Client: A glutamate stands out on this target, a bacterial PDZ domain-containing protein, because both a helix and a strand of my 74-residue minibinder meet it.

Target: MGRPDFHPRAAAGGGLVWILLLLGPAPAYPLSPDEGNTIRVFEDVHVGVVNITNYAVAYDYFLTPVPTEASGTGSIIDKNGHVLTNNHVVANAKRLQVTLADGTHWPAKLVGRDPQTDLAVIRINATPDRLRPLPWGDSRKLRVGQKVLAIGNPFGLEQTLTTGIVSAVRKRLKIGDVEVADVIQTDAAINPGNSGGPLLDSEGRMVGINTAIFSPSGASAGIGFAIPVATARKVAAELISHGYVRYAYAGLELQTILPAAAKSLGLPVEKGSLIAKVVPGGPAAKAGLKGGDRYVEIGNLILLIGGDIITGIQGQSTDTAEQVISILRERKPGDTVQMSVVRGRKRIAVPLTLEERPRP

Starting binder: MTEEERLKKMYDLQRLAALYDDVMEAGDDPDRAISLFAKMRVAAAELGMTEEDLREWIIEFRENGVAFKVDYPD

A model of the two together, with the target as the first chain:
């Protein structure tokens, strides 16, 4: 109603005749506030989300080569051309190519990989004016129910968007050698197309790095995962500065003792982790831990026995060599841990100070 | 060769096979995989194994292998 006319003398029309005037046209809202937010975040940040093409040779178990070409997603993290992605996106690469949101192609160099967290950094030599780094968020402040957006660039020309919420934060999640603390679980679809790309909060800040490695075929079942940005930021800094993440090590060679072998050998434990060897001059050697001195054959296995048997770390029972390694991998160089070991028939505690893992 | 020498060489082969299995499961270091497999072939030859003997032994080892873990580089 831009309203029925009354006559020209209405110059002094108070608000009532003008209620007309006070009731201006209703605004048009074709989108909800949530839809508007989703669109704004995508528009603001998608230019920082890149395609990565990996030209690689994969190998079967007996080293028969199989040439491959695979695609994934990465996030520009600075004006120096660093791109953050998954380790599995860049694995085995003979050549890496980044395609920016503007469709331009750039050769990429591997800066470093961290298989333990499934993260990697690559670098392109693009001018800073072509680069739109994604801002870092804070994954330590994430709350269950908080909106998240996952962005991918699986084909180099069109970004993809999925949305959901934080469903859980998992204290630890492990598949094979990949082990990540505080993994973000989401019902946003996470698939190979957006793997390596960002998981964003509603302000467009990275809170995680999408990874399909934990759910390669299950993303459509409402369970996706992302590596928390608190981890990714630290790993990226280490990879840029050193080319690798500086992990702790103990200098141990371990064999799991199963109950049948323990009984057959008359060992004073039912199960545990046998120290077969200690690295000379390494942390375990300095702590006085003892390796084995006698080879024995049990079925199709050769054990090196006579050394210490690890039964726990920091008061936590350990049954297998894998459990021991998993606990030690969460520690930092310089940390001291209390090792519960059996030496002969005595149960003793041995303080072990970890050191930086040597480079090959 | 003495029995003690045989057991030590079998332990060494078993160790290399466990390291190789870890590298192949990760799938991201083909140069190390190639180096480890070459060392396995040398170790197997010292035990009198043919290339086919080694291949068959590896298959059985993977089916029945022990959790053999090393926390330092080779």
């Amino acid at each position: 109603m831009g309203r029925p006319d009354f006559h020209p003398r209405a110059a002094a029309g108070g608000g009532l005749v003008w209620i007309l005037l006070l009731l201006g046209p209703a605004p048009a809202y074709p989108l909800s506030p949530d839809e508007g937010n989703t669109i704004r975040v995508f528009e603001d940040v998608h230019v920082g989300v890149v395609n990565i093409t990996n030209y690689a040779v994969a190998y079967d178990y007996f080293l028969t080569p199989v040439p491959t070409e695979a695609s994934g997603t990465g996030s520009i993290i600075d004006k120096n051309g660093h791109v953050l992605t998954n380790n599995h996106v860049v694995a085995n690469a003979k050549r890496l190519q980044v395609t920016l949101a503007d469709g331009t192609h750039w050769p990429a160099k591997l800066v470093g990989r961290d298989p333990q967290t499934d993260l990697a950094v690559i670098r392109i030599n693009a001018t800073p004016d072509r680069l739109r780094p994604l801002p870092w968020g804070d994954s330590r402040k994430l709350r269950v129910g908080q909106k998240v957006l996952a962005i991918g660039n699986p084909f180099g020309l069109e970004q993809t968007l999925t949305t959901g919420i934080v469903s859980a934060v998992r204290k630890r999640l492990k598949i094979g050698d990949v082990e990540v603390a505080d993994v973000i679980q989401t019902d946003a679809a996470i698939n190979p197309g957006n793997s390596g790309g960002p998981l964003l909060d509603s302000e467009g800040r990275m809170v995680g790095i999408n990874t399909a490695i934990f759910s390669p075929s299950g993303a459509s079942a409402g369970i996706g995962f992302a590596i928390p940005v608190a981890t990714a930021r630290k790993v990226a800094a280490e990879l840029i500065s050193h080319g690798y993440v500086r992990y702790a090590y103990a200098g141990l060679e371990l064999q799991t003792i199963l109950p049948a072998a323990a009984k057959s050998l008359g060992l004073p434990v039912e199960k545990g982790s046998l120290i077969a060897k200690v690295v000379p001059g390494g942390p375990a050697a300095k702590a006085g831990l003892k390796g084995g001195d006698r080879y024995v054959e049990i079925g199709n296995l050769i054990l090196l026995i006579g050394g210490d048997i690890i039964t726990g770390i920091q008061g936590q029972s350990t049954d297998t060599a894998e459990q021991v390694i998993s606990i030690l991998r969460e520690r930092k160089p310089g940390d001291t841990v209390q090792m519960s070991v059996v030496r002969g028939r005595k149960r003793i505690a041995v303080p072990l100070t970890l050191e930086e893992r040597p480079r090959p | 060769m003495t029995e003690e020498e045989r057991l030590k060489k079998m332990y060494d082969l078993q160790r290399l096979a466990a390291l190789y299995d870890d590298v192949m499961e990760a799938g991201d270091d083909p140069d190390r995989a190639i180096s480890l497999f070459a060392k396995m072939r040398v170790a197997a030859a010292e035990l009198g194994m043919t290339e086919e003997d080694l291949r068959e032994w590896i298959i059985e080892f993977r089916e029945n292998g022990v959790a053999f873990k090393v926390d330092y580089p080779d």

Consultant: That is target E253. All structures and outcomes here are computed rather than measured, reflecting how a predictive model rates each candidate's interface.

Client: What about F61M with F68I? Binder F61 has no steady partner, while F68 rests against target E253 and Q255.

Consultant: This candidate scores above the start and becomes the parent sequence. Binder I68 keeps both contacts, and M61 grazes target N300 and L301. The contacts don't explain the gain.

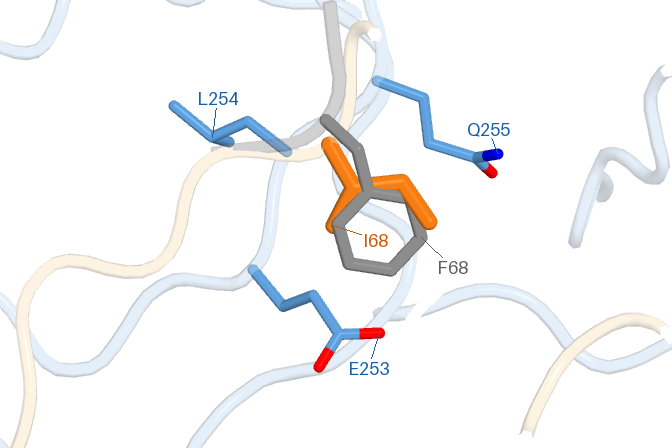
F68I beside target E253, L254 and Q255, with the old side chain gray, the new one orange and target residues blue. Throughout, dashed lines are the polar contacts of just the one model drawn; a bond that most other predictions lack is treated as absent in the text.

Client: And Y11M with K69M? Binder Y11 hydrogen-bonds to target E253 and touches Q255, Y295, I302 and L304. Binder K69 pairs backbones with target L254 and touches A321 and E322.

Consultant: The pair is predicted to destabilize the complex. Binder M69 keeps its contacts and adds target I325, but M11 retains only target Y295 and I302. Losing the tyrosine's ring and hydroxyl may be the cost.

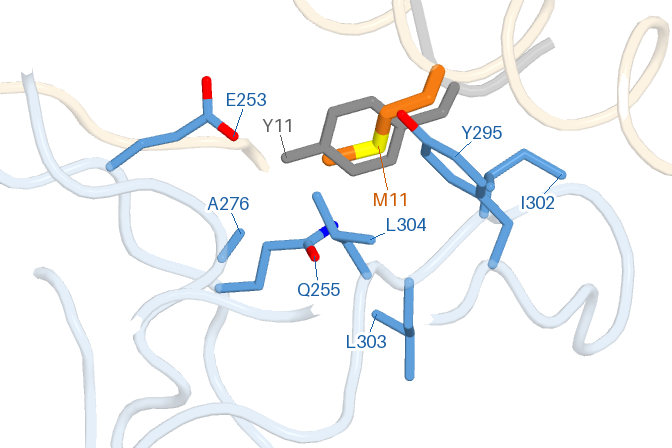
Y11M among target E253, Q255, Y295, I302 and L304.

Client: L7Q with I68V? Binder L7 lies against target Y295 and E297, and I68 against target E253 and Q255.

Consultant: That is expected to be a weaker binder. Both positions keep their partners, so reduced hydrophobic surface at either is a possible cause.

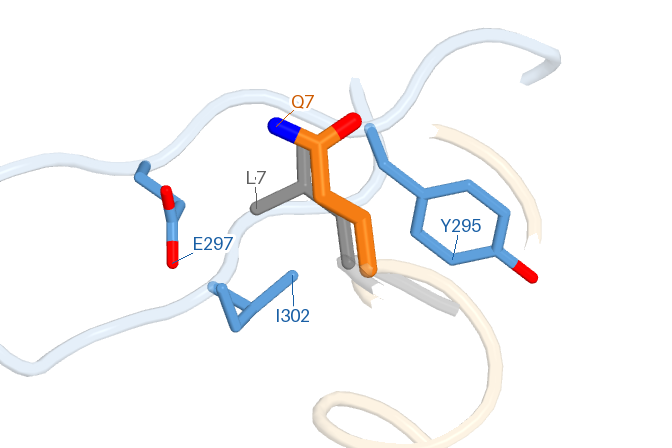
L7Q near target Y295, E297 and I302.

Client: How about P30N? This proline, in the binder's second helix, touches target Y59.

Consultant: It is predicted to stabilize the complex and is carried forward. Binder N30 still touches target Y59 and adds hydrogen bonds to N92 and the V57 backbone. The amide probably satisfies polar groups that proline cannot.

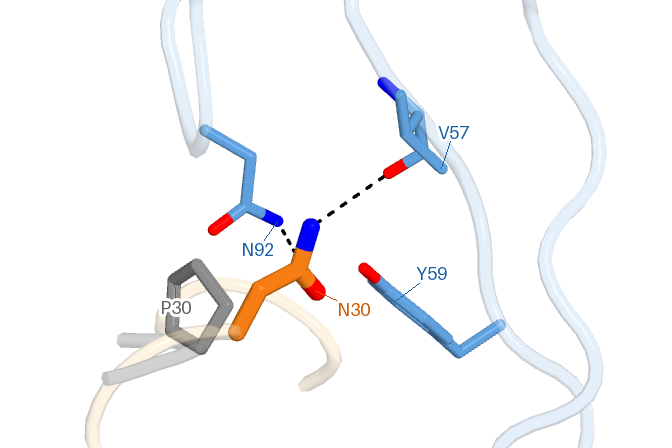
P30N with target V57, Y59 and N92.

Client: N64I with A67G? Binder N64 only brushes target N300, and A67 skims target L254, Q255 and T256.

Consultant: This scores above the parent sequence and replaces it. Binder I64 settles against target N300 and L301, while G67 forms a backbone hydrogen bond with target T256. Added packing or glycine's flexibility could be responsible.

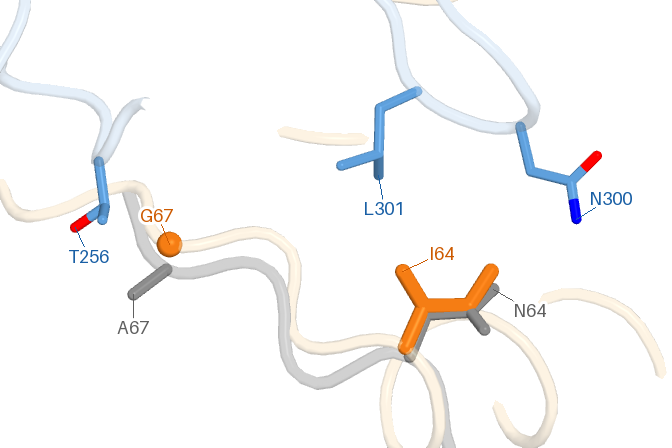
A67G and N64I beside target T256, N300 and L301.

Client: D29Y with M61Y? Binder D29 makes a salt bridge to target R113 and a backbone hydrogen bond to N92. Binder M61 lightly touches target N300 and L301.

Consultant: The candidate scores far below the parent sequence. Binder Y29 trades the salt bridge for packing against target A58, Y59 and N92, and binder N30 loses its bond to target V57. The binder's new Y61 finds no steady partner. Either change could contribute.

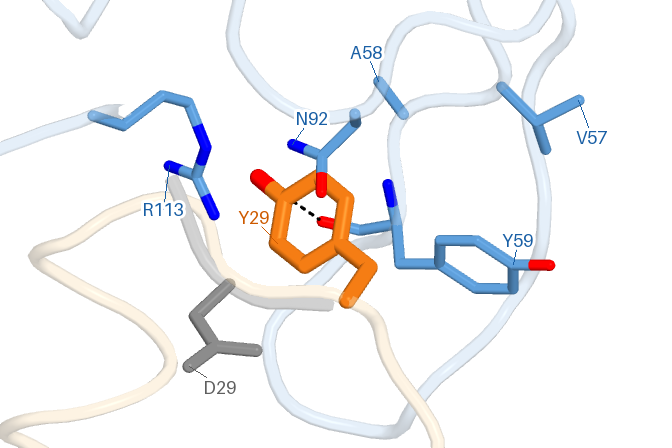
D29Y among target V57, A58, Y59, N92 and R113.

Client: Y11R with D28A? Binder Y11 bonds to target E253 and lies on Y295, I302, L303 and L304. Binder D28 hydrogen-bonds to target N87 and pairs with R113.

Consultant: A weaker binder is expected. Binder R11 forms a salt bridge with target E253 but sits near positively charged K277, while A28 offers only a backbone bond to target R113. Repulsion or the missing carboxylate may be to blame.

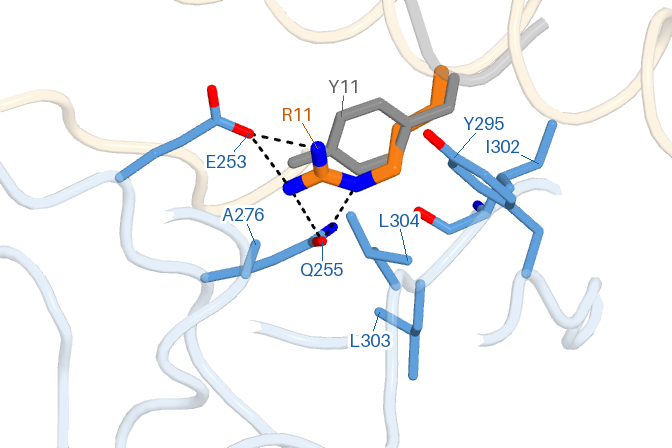
Y11R with target E253, Q255, Y295 and I302 through L304.

Client: D21L with P73N? Binder D21 hydrogen-bonds to target Y61, and P73 rests on target R357, P358 and P360.

Consultant: Predicted binding is about the same, so the parent sequence stays. Binder L21 now packs against target Y61, and N73 bonds to the backbone of target P358. These exchanges may roughly balance.

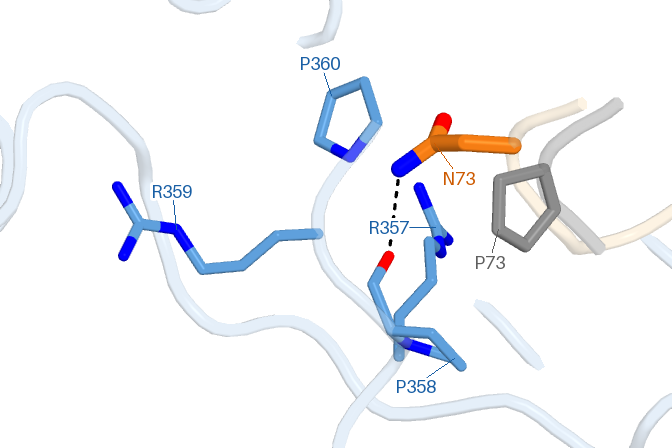
P73N alongside target R357 through P360.

Client: K8I with D71Y? Binder K8 touches target Y295. D71, on the binder's strand, bonds to the backbone of target A250, G251 and L252, touches Y249 and I325, and pairs with R357.

Consultant: Together they are predicted to destabilize the complex greatly. Binder I8 keeps its contact. Y71 reaches target L328 and R329 but loses the bonds to A250, G251 and R357, and binder Y72 loses its bond to target E253. The ring probably fits this backbone-lined site poorly.

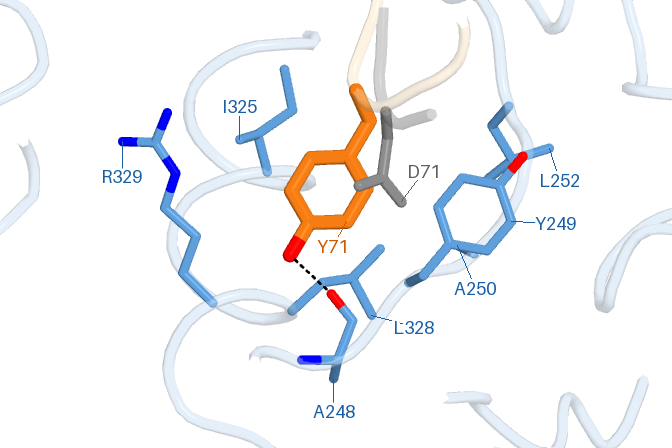
D71Y among target Y249, A250, L252, I325, L328 and R329.

Client: Y11F with D71R? Binder Y11 bonds to target E253, and D71 to that same target backbone.

Consultant: This is expected to be a much weaker binder. F11 keeps most packing but loses the hydrogen bond, and R71 touches only target I325. Backbone NH groups suit a carboxylate, so arginine is a likely mismatch, though its effect isn't isolated.

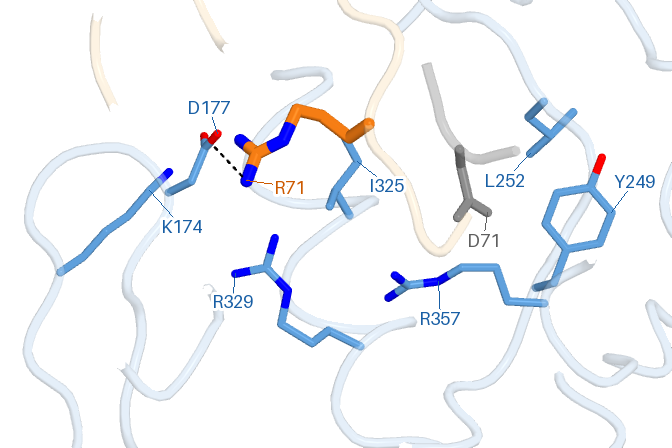
D71R near target Y249, L252, I325, R329 and R357.

Client: R62M? This arginine, in the binder's third helix, leans on target Y61.

Consultant: It scores about level with the parent sequence and isn't kept. Methionine hardly reaches that tyrosine, suggesting the contact matters little.

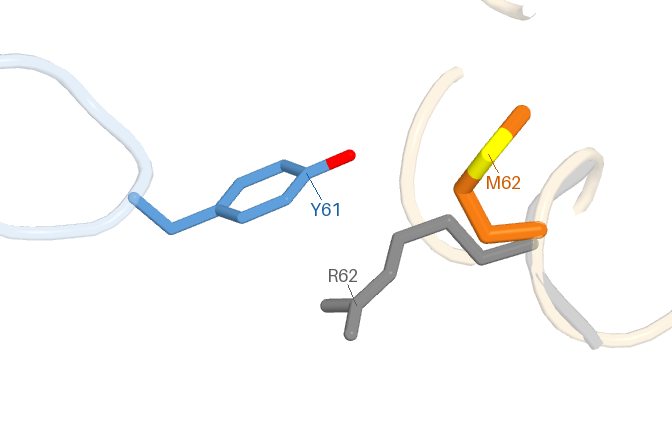
R62M beside target Y61.

Client: M24F with D71E? Binder M24 lies against target Y61 and L63, and D71 bonds to target A250 through L252 and R357.

Consultant: The pair scores far below the parent sequence. Binder F24 swaps target L63 for D60. E71 still bonds to the target backbone but loses the salt bridge, and binder Y72 again loses its bond to target E253. Glutamate's extra length may shift the tail, although phenylalanine could also hurt.

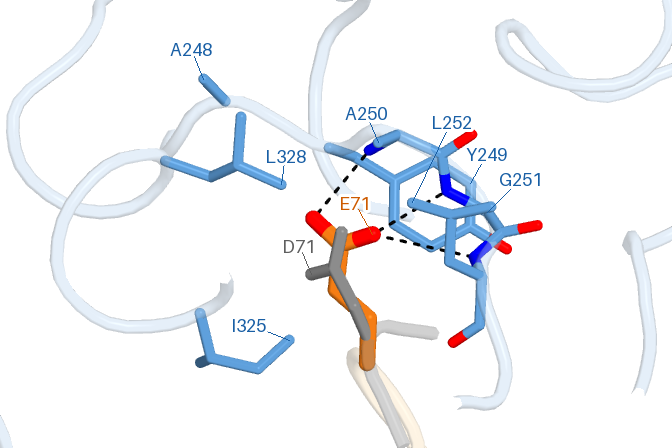
D71E with target A248 through L252, I325 and L328.

Client: K8R, where the binder's lysine touches target Y295?

Consultant: Predicted stability is essentially unchanged, and the parent sequence stands. Arginine keeps the contact. Binder D71 loses its salt bridge to target R357, which suggests that bridge is dispensable.

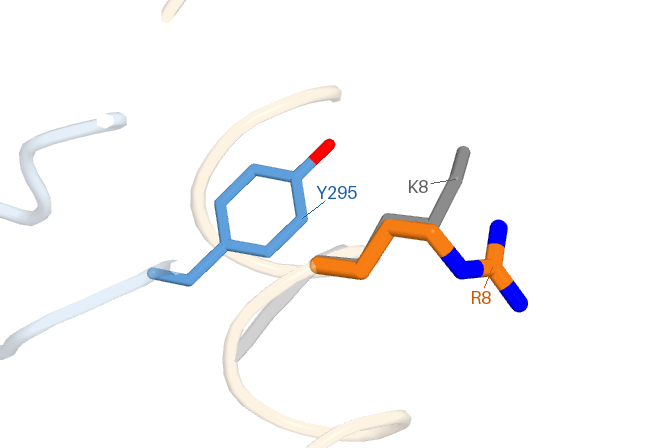
K8R next to target Y295.

Client: And D29Y alone, replacing the binder aspartate that engages target R113 and N92?

Consultant: It is predicted to destabilize the complex. Binder Y29 lies on target Y59 without the salt bridge, while binder N30 loses its Y59 packing and side-chain hydrogen bonds. The ring probably displaces its neighbor. The drop is smaller than with M61Y included, so that change likely adds its own cost.

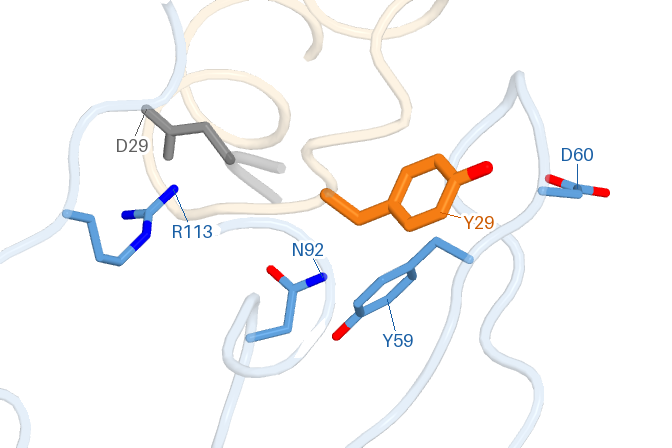
D29Y near target Y59, D60, N92 and R113.

Client: Which candidate ranks highest overall?

Consultant: The one carrying P30N, F61M, N64I, A67G and F68I. It is expected to be a far stronger binder than the start, and its interface is confidently predicted.

Final binder: MTEEERLKKMYDLQRLAALYDDVMEAGDDNDRAISLFAKMRVAAAELGMTEEDLREWIIEMREIGVGIKVDYPD

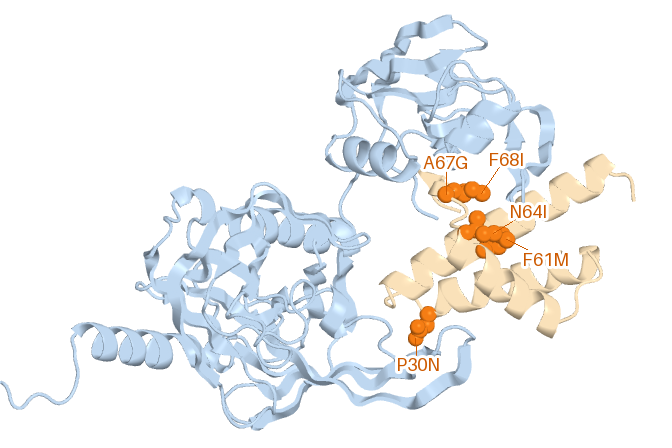
The whole final complex, with the target pale blue, the binder pale orange and side chains that differ from the start as orange spheres.

Client: So what does this target want from a binder?

Consultant: The predictions favor a binder strand paired along target G251 to T256, with a short carboxylate at binder position 71. Candidates with tyrosine, arginine or even glutamate there score far lower, though each carries a second change. Also on evidence from paired changes, they favor binder M61, I64, G67 and I68 leading into that strand.

On the binder's first helix, they favor hydrophobic L7 against target Y295, and Y11, whose ring covers the patch around target I302 while its hydroxyl reaches E253. Facing target R113 and N92, they favor the binder's acidic D28 and D29, followed by a hydrogen-bonding amide at 30. Binder positions 8, 21, 62 and 73 appear more tolerant. Avoid tyrosine at binder 29 and probably 61, and avoid lengthening the side chain or reversing the charge at 71.